# Tuning a nanobody against SH3 domain-binding glutamic acid-rich-like protein 3

The target is SH3 domain-binding glutamic acid-rich-like protein 3 from Clupeocephala, or possibly one domain of it: MRKGTARSDNIQPVSTPKLFAVSDLRKTPKKVKSQQAEVMRILESKSIKYELIDISVGGAVRDEMRSKSGNPTAIPPQIFNEDQYCGNYDMFSEAVEADTVEQFLKIA

The starting binder is a nanobody of 114 residues: QVQLQESGGGLVQAGGSLRLSCAASGSTSPILVMGWYRQAPGKQREFVAISSDDGPRYAGSVKGRFTISRDNAKNTVYLQMNSLEPEDTAVYYCNVLISLRSYWGQGTQVTVSA

Predicted starting complex, target first:
Amino acid sequence: MRKGTARSDNIQPVSTPKLFAVSDLRKTPKKVKSQQAEVMRILESKSIKYELIDISVGGAVRDEMRSKSGNPTAIPPQIFNEDQYCGNYDMFSEAVEADTVEQFLKIA
Amino acid sequence: QVQLQESGGGLVQAGGSLRLSCAASGSTSPILVMGWYRQAPGKQREFVAISSDDGPRYAGSVKGRFTISRDNAKNTVYLQMNSLEPEDTAVYYCNVLISLRSYWGQGTQVTVSA
């Protein structure tokens, strides 16, 4: 596992999807808990690497997620690849049903 | 292009202190989070400390011994490590979050001898 390896490496890794989620489950709404867990489960079952970004570490991180998703009230999970918004749980779920997860994540 | 320069590692006897530094350069966006992780041989990388707009957070194993601080004018994060123990031996990695992207340093070795 080589997340965040030095940016000056000449080897170009495949871009890694980023999953914005909440790590403190005690105060997390049940819907958010189940949705982010389902995304993680499916990505792991497909052996798709992803980076987890915990929005509970600071309000600025949550605000950035909302700004870049184009939805000022966005809730986790929200999925990005580099600077591109991939979608929320509903869009991910549609991609799973269509067997287009890799295309949704912009890794295929 | 964002670059991270870590420094301050080395060899120290148990009970000693070290101060790690990580300077971030090349960013045109605010740095949202700066922090430190560590990886001992044969183990997974683990959280040590972060600094964000909500203040500092620490792993339980270092709380009270390590202090994270940040100089925003220099885009530099520091980790003051006091009362070091052999189990603190690891490669320490600087990590920053800028916008939606996470960046990692190359790591600096900290070795604590008994």

Residues are numbered sequentially along each chain, not by an antibody scheme. The target site combines a largely helical stretch (S56 to A60, V61, E64, K68), strand residues (K18, F20, E51, I53, F80) and an acidic loop (E82, D83). The binder's CDR1 lies against target V61 and E64, CDR2 meets V57 to A60, and CDR3 reaches from the helix across the strands to the loop.

All structures and outcomes here are computed rather than measured, with each effect drawn from a comparison of predicted interfaces. Every variant is compared with the baseline, the best design so far, and only improvements are carried forward.

## S99→Y

S99→Y is predicted to make the binder less potent. In CDR3, the serine hydrogen-bonds to target E64. With tyrosine, the binder cannot be placed reliably, perhaps because the ring is too large for this spot.

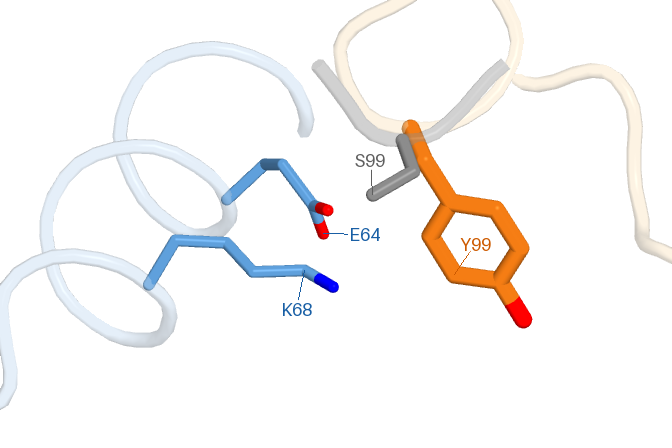
S99→Y beside target E64 and K68, with the old side chain gray, the new one orange and target residues blue. Each close-up shows one of several predicted models, with close polar atoms joined by dashes; a bond that most other predictions lack is treated as absent in the text.

## V33→P

For V33→P, the computed verdict is a less stable complex. The CDR1 valine only grazes target V57 and V61, yet the variant has no dependable pose. Proline restricts the backbone and removes its amide hydrogen, which may distort the loop.

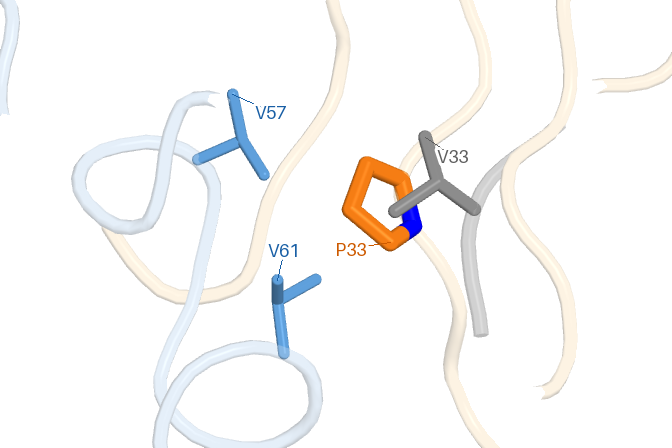
V33→P beside target V57 and V61.

## D53→T

Calculations indicate that D53→T disfavors complex formation. The CDR2 aspartate rests on target G58 and hydrogen-bonds to the backbone of G59 and A60. The variant's placement is uncertain, but threonine probably cannot reproduce the carboxylate's hold on that backbone.

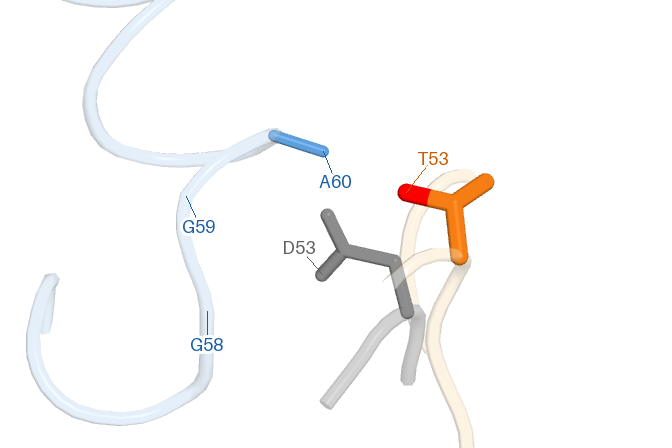
D53→T with target G58, G59 and A60.

## L97→V

Were the binder to take on L97→V, a loss of binding would be expected. The CDR3 leucine sits against hydrophobic target residues I53 and V61. No clear pose emerges with valine, which may be too short to reach both.

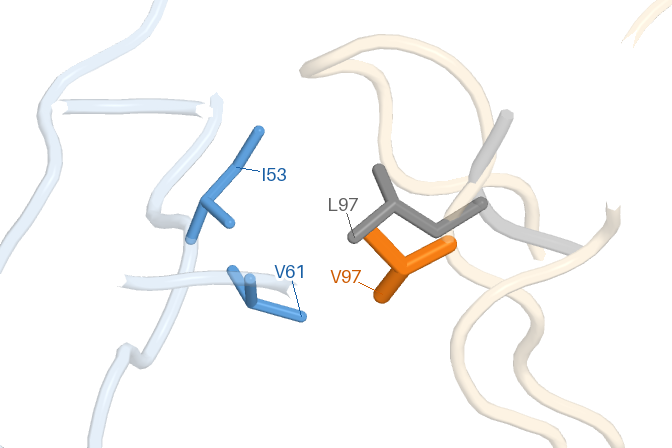
L97→V near target I53 and V61.

## P30→R

P30→R renders the binder more potent in the prediction. The CDR1 proline makes no consistent target contact, whereas arginine forms a salt bridge with target E64, the likely source of the gain. Binder L100 also trades its contact with target E64 for one with D83. R30 joins the baseline.

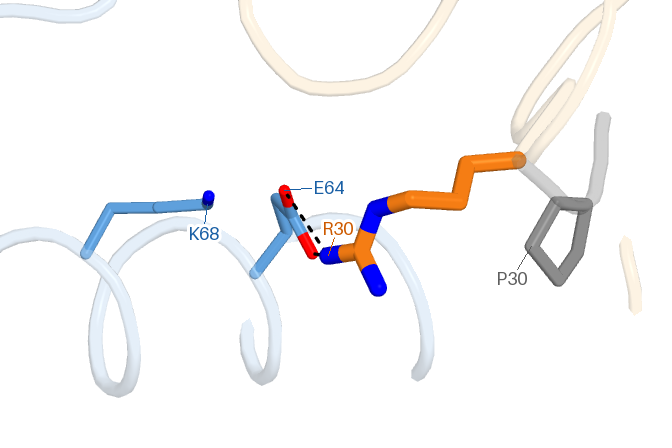
P30→R with target E64 and K68.

## V33→T

The mutation V33→T is computed to stabilize binding. Threonine keeps valine's branched shape, adds a hydroxyl and brushes target V57 and V61 just as lightly. The contacts do not explain the gain. The baseline now carries P30→R + V33→T.

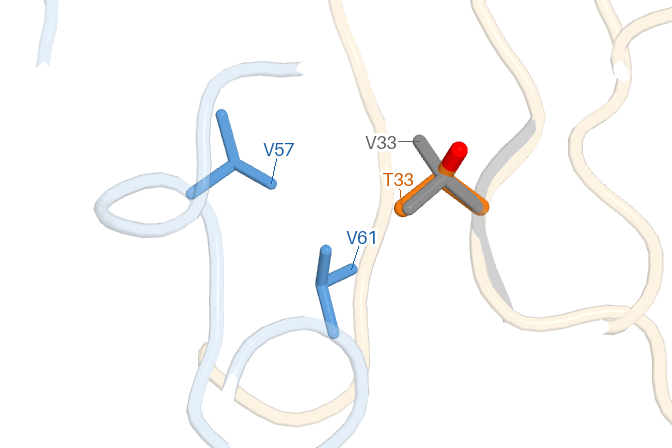
V33→T beside target V57 and V61.

## T28→S

According to the calculations, T28→S makes the complex less favorable. Neither residue at this CDR1 position steadily touches the target. Binder W104 gains contact with target E51, but binder R30 loses its salt bridge to E64, suggesting that the threonine helps position the loop.

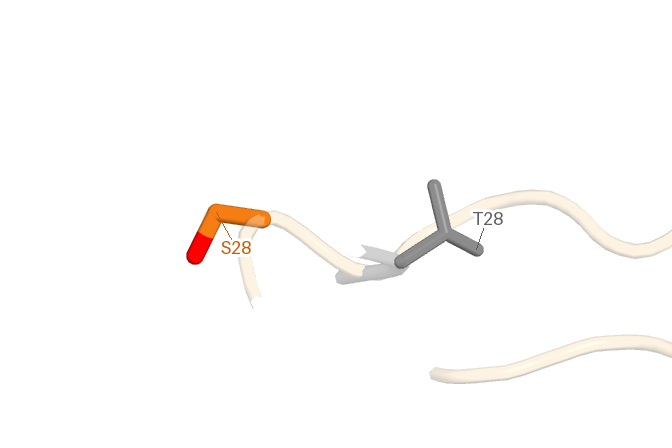
T28→S, with the old binder laid onto the new pose and no target residue close enough to draw.

## S52→I

Adopting S52→I would bring a large loss of predicted binding. The CDR2 serine hydrogen-bonds to the backbone of target V57. Isoleucine has no hydroxyl and may crowd this close approach, and the variant finds no convincing pose.

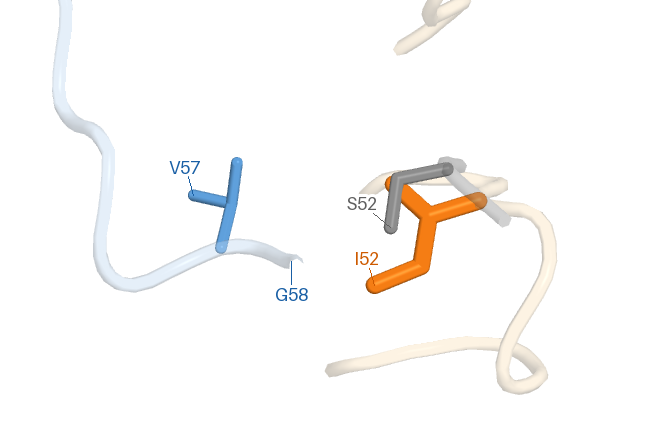
S52→I with target V57 and G58.

## R57→F

R57→F leaves the modelled binder less potent. In CDR2, phenylalanine keeps arginine's contact with target V57 but cannot make its hydrogen bond to the S56 backbone. The pose shifts, and binder D53 loses its bond to the target G59 backbone. Packing alone seems insufficient here.

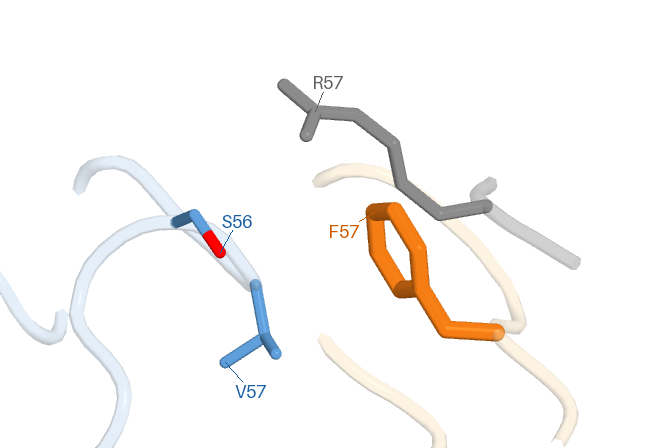
Binder R57→F beside target S56 and V57.

## L100→V

For L100→V, the predicted verdict is a more stable complex. Valine retains this CDR3 position's contacts with target F20, K68 and F80 while withdrawing from E82 and D83. Binder R101, S102 and W104 gain packing against target D83, K18 and E51, respectively, so the smaller side chain may let its neighbors settle closer. V100 enters the baseline.

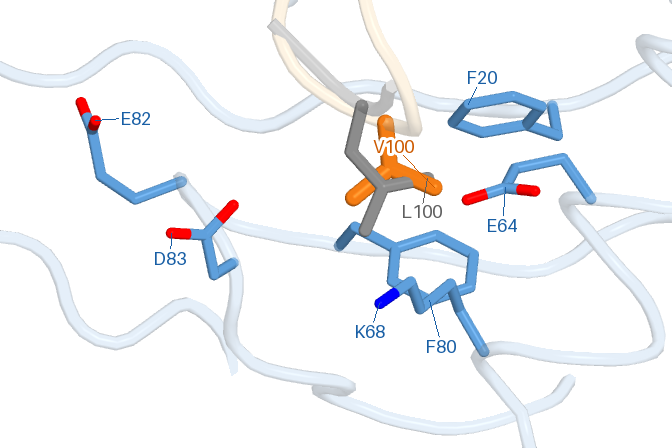
L100→V among target F20, E64, K68, F80, E82 and D83.

## V100→F

Calculations indicate that V100→F strongly disfavors the complex. Phenylalanine keeps valine's partners and extends to target E82 and D83, as leucine does. Binder S52, R101 and S102 lose packing against target V57, D83 and K18, respectively. Bulk here appears to cost contacts elsewhere.

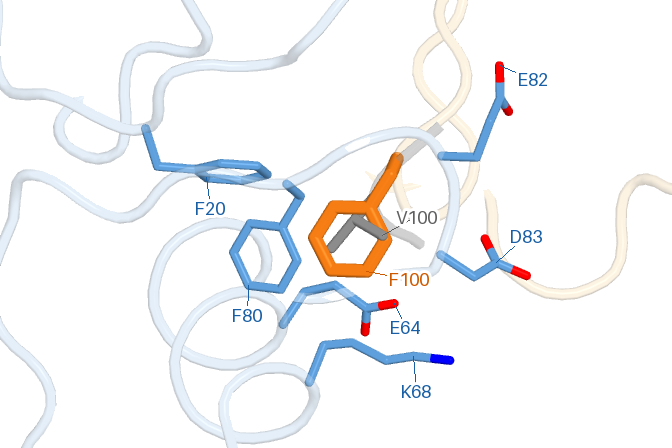
V100→F among target F20, E64, K68, F80, E82 and D83.

## D54→F

Were the binder to carry D54→F, predicted binding would fall sharply. The CDR2 aspartate lies against target G58 and hydrogen-bonds to the G59 backbone. No trustworthy pose is found with phenylalanine, plausibly because its ring cannot supply that bond.

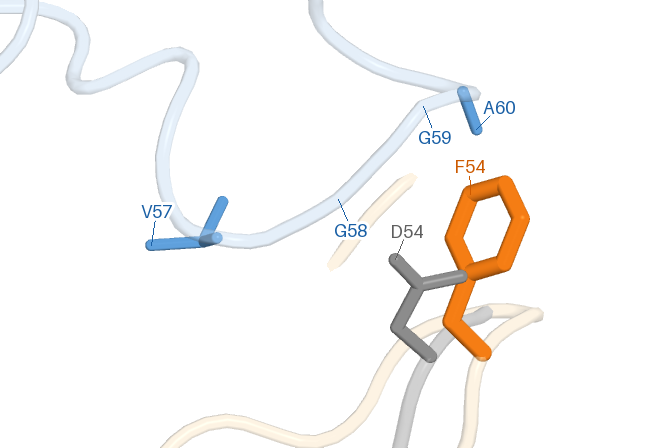
Binder D54→F with target V57, G58, G59 and A60.

## I50→R

I50→R is expected to make the binder less potent. Arginine preserves this CDR2 position's contact with target V57 and adds a salt bridge to the target's D54, while binder L32 gains contact with target A60. However, the binder's own D54 loses its bond to the target G59 backbone, which may outweigh those additions.

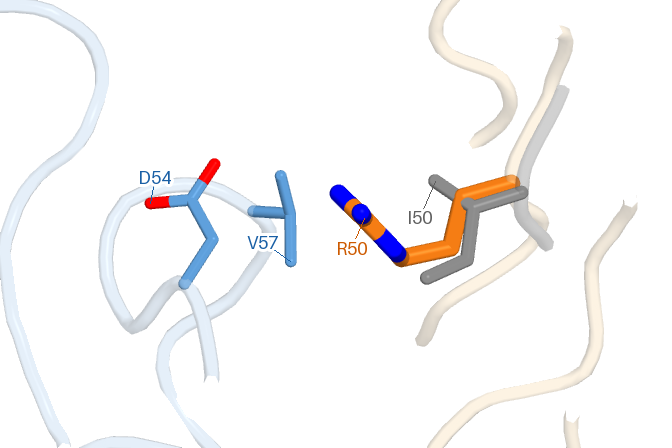
I50→R beside target D54 and V57.

## R101→I

The computed verdict on R101→I is roughly neutral for binding. In CDR3, isoleucine still touches target E82 and D83 but gives up arginine's salt bridges to them. Binder L32 gains contact with target A60, and binder S102 loses contact with K18. The salt bridges seem to add little, perhaps because water competes for the charges. The baseline keeps R101.

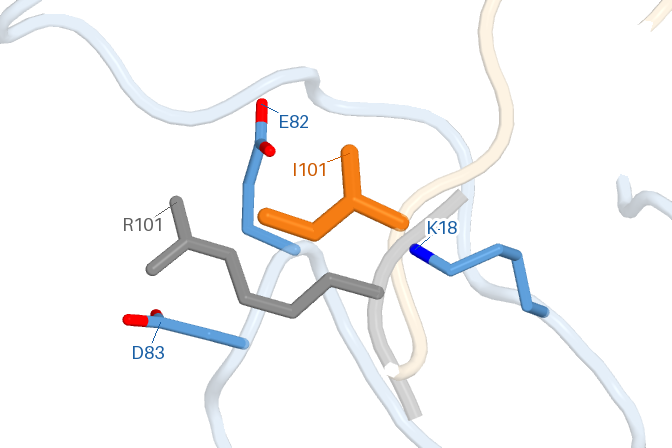
R101→I with target K18, E82 and D83.

## S99→N

In the calculations, S99→N works strongly against complex formation. Serine nestles against target E64 and hydrogen-bonds to it, whereas asparagine only skims E64 and K68. Binder V100 picks up target E64 and D83, but binder S52 loses packing against target V57. Taken with tyrosine, this suggests that the position needs a short hydroxyl side chain.

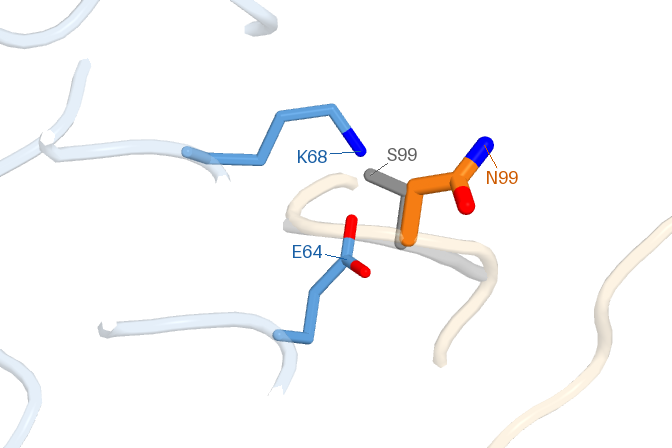
S99→N beside target E64 and K68.

## S102→N

Taking on S102→N would cause a large drop in modelled binding. Asparagine keeps the CDR3 serine's hydrogen bond to target E51 but loses its contact with K18. The binder shifts, and its W104 no longer rests against target E51, possibly the price of fitting a longer side chain.

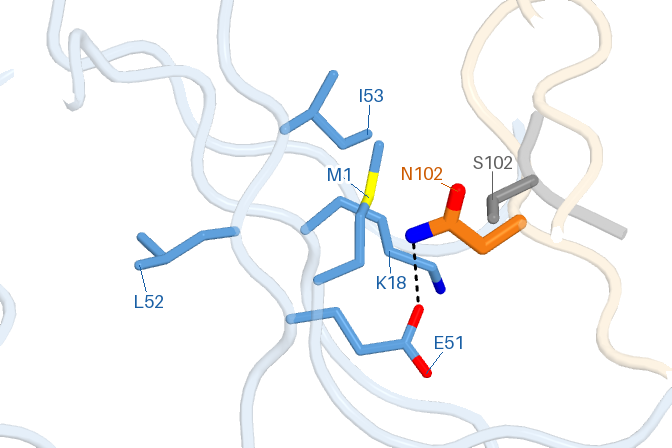
S102→N with target M1, K18, E51, L52 and I53.

## S102→G

S102→G lowers the binder's predicted potency. Glycine loses the hydrogen bond to target E51 and scarcely reaches K18. Serine seems to offer a combination that neither replacement does: a hydrogen-bonding group on a very small side chain.

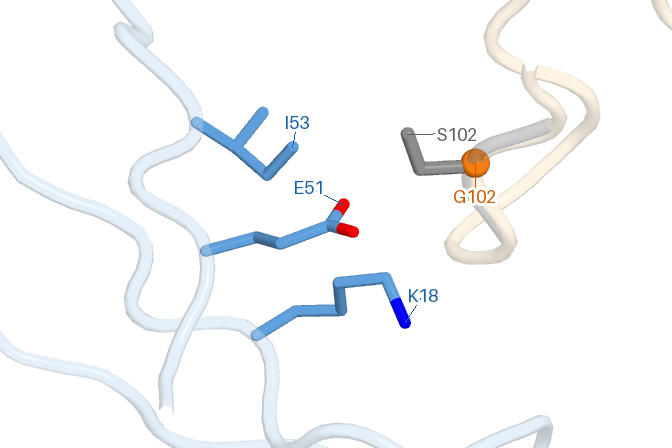
S102→G near target K18, E51 and I53.

## D54→M

D54→M is computed to be strongly destabilizing for binding. Methionine touches target V57 as well as G58 but forfeits aspartate's bond to the G59 backbone. Binder V100 gains contact with target D83, while binder D53 and R101 lose packing against target A60 and E82, respectively. As with phenylalanine, hydrophobic bulk appears a poor substitute for the polar bond.

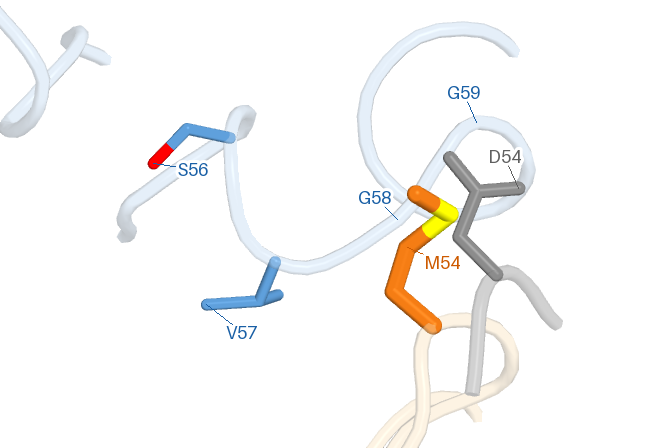
Binder D54→M with target S56, V57, G58 and G59.

## L97→F

Calculations indicate that L97→F makes complex formation far less favorable. Leucine fits against target I53 and V61, while phenylalanine leaves the pose unresolved. Since the smaller valine also fares worse, this patch probably selects for size and shape as well as hydrophobicity.

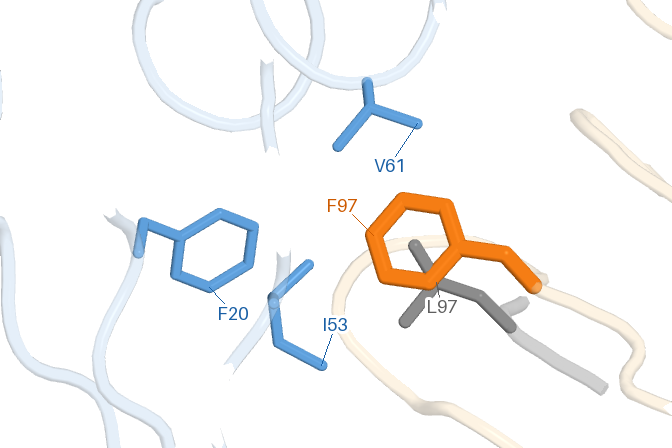
L97→F near target F20, I53 and V61.

## P30→R + V33→T + L100→V

The best design carries these three mutations. Its interface is modelled with confidence, and its predicted binding is far better than that of the starting nanobody.

Its sequence is: QVQLQESGGGLVQAGGSLRLSCAASGSTSRILTMGWYRQAPGKQREFVAISSDDGPRYAGSVKGRFTISRDNAKNTVYLQMNSLEPEDTAVYYCNVLISVRSYWGQGTQVTVSA

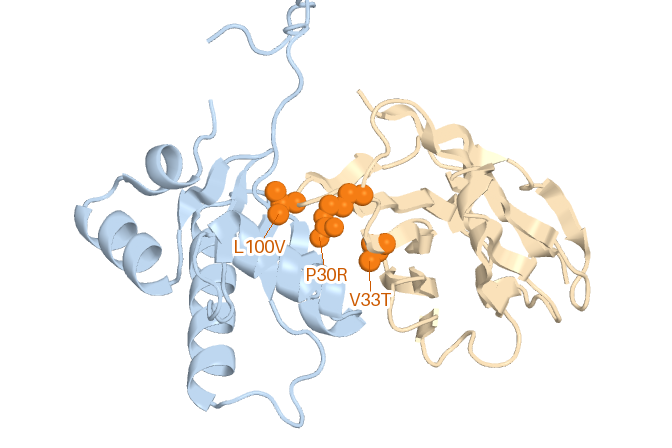
The whole final complex, with the target pale blue, the binder pale orange and the side chains that differ from the start as orange spheres.

## What this target wants from a binder

Along target S56 to A60, the predictions favor polar CDR2 side chains that hydrogen-bond to the backbone: binder S52, D53, D54 and R57. Around target E64, they favor an arginine at binder position 30 and a serine at 99, with binder L32 packing alongside. Threonine is preferred at binder positions 28 and 33, although neither has much direct contact.

On the hydrophobic surface, the predictions favor moderate size: binder I50 against target V57, binder L97 against I53 and V61, and binder V100 against F20, F80 and nearby K68. Binder S102 and the framework residue W104 hydrogen-bond to target E51. Binder position 101 accepts either arginine or isoleucine beside the acidic loop.

The binder changes to avoid, by these predictions, are aromatic rings at 97, 99 and 100, hydrophobic replacements at 52, 54 and 57, asparagine at 99 or 102, and proline at 33. Trimming L97 to valine or S102 to glycine is also disfavored. A new contact, even a salt bridge, seems to help only when the existing backbone hydrogen bonds and close fit survive.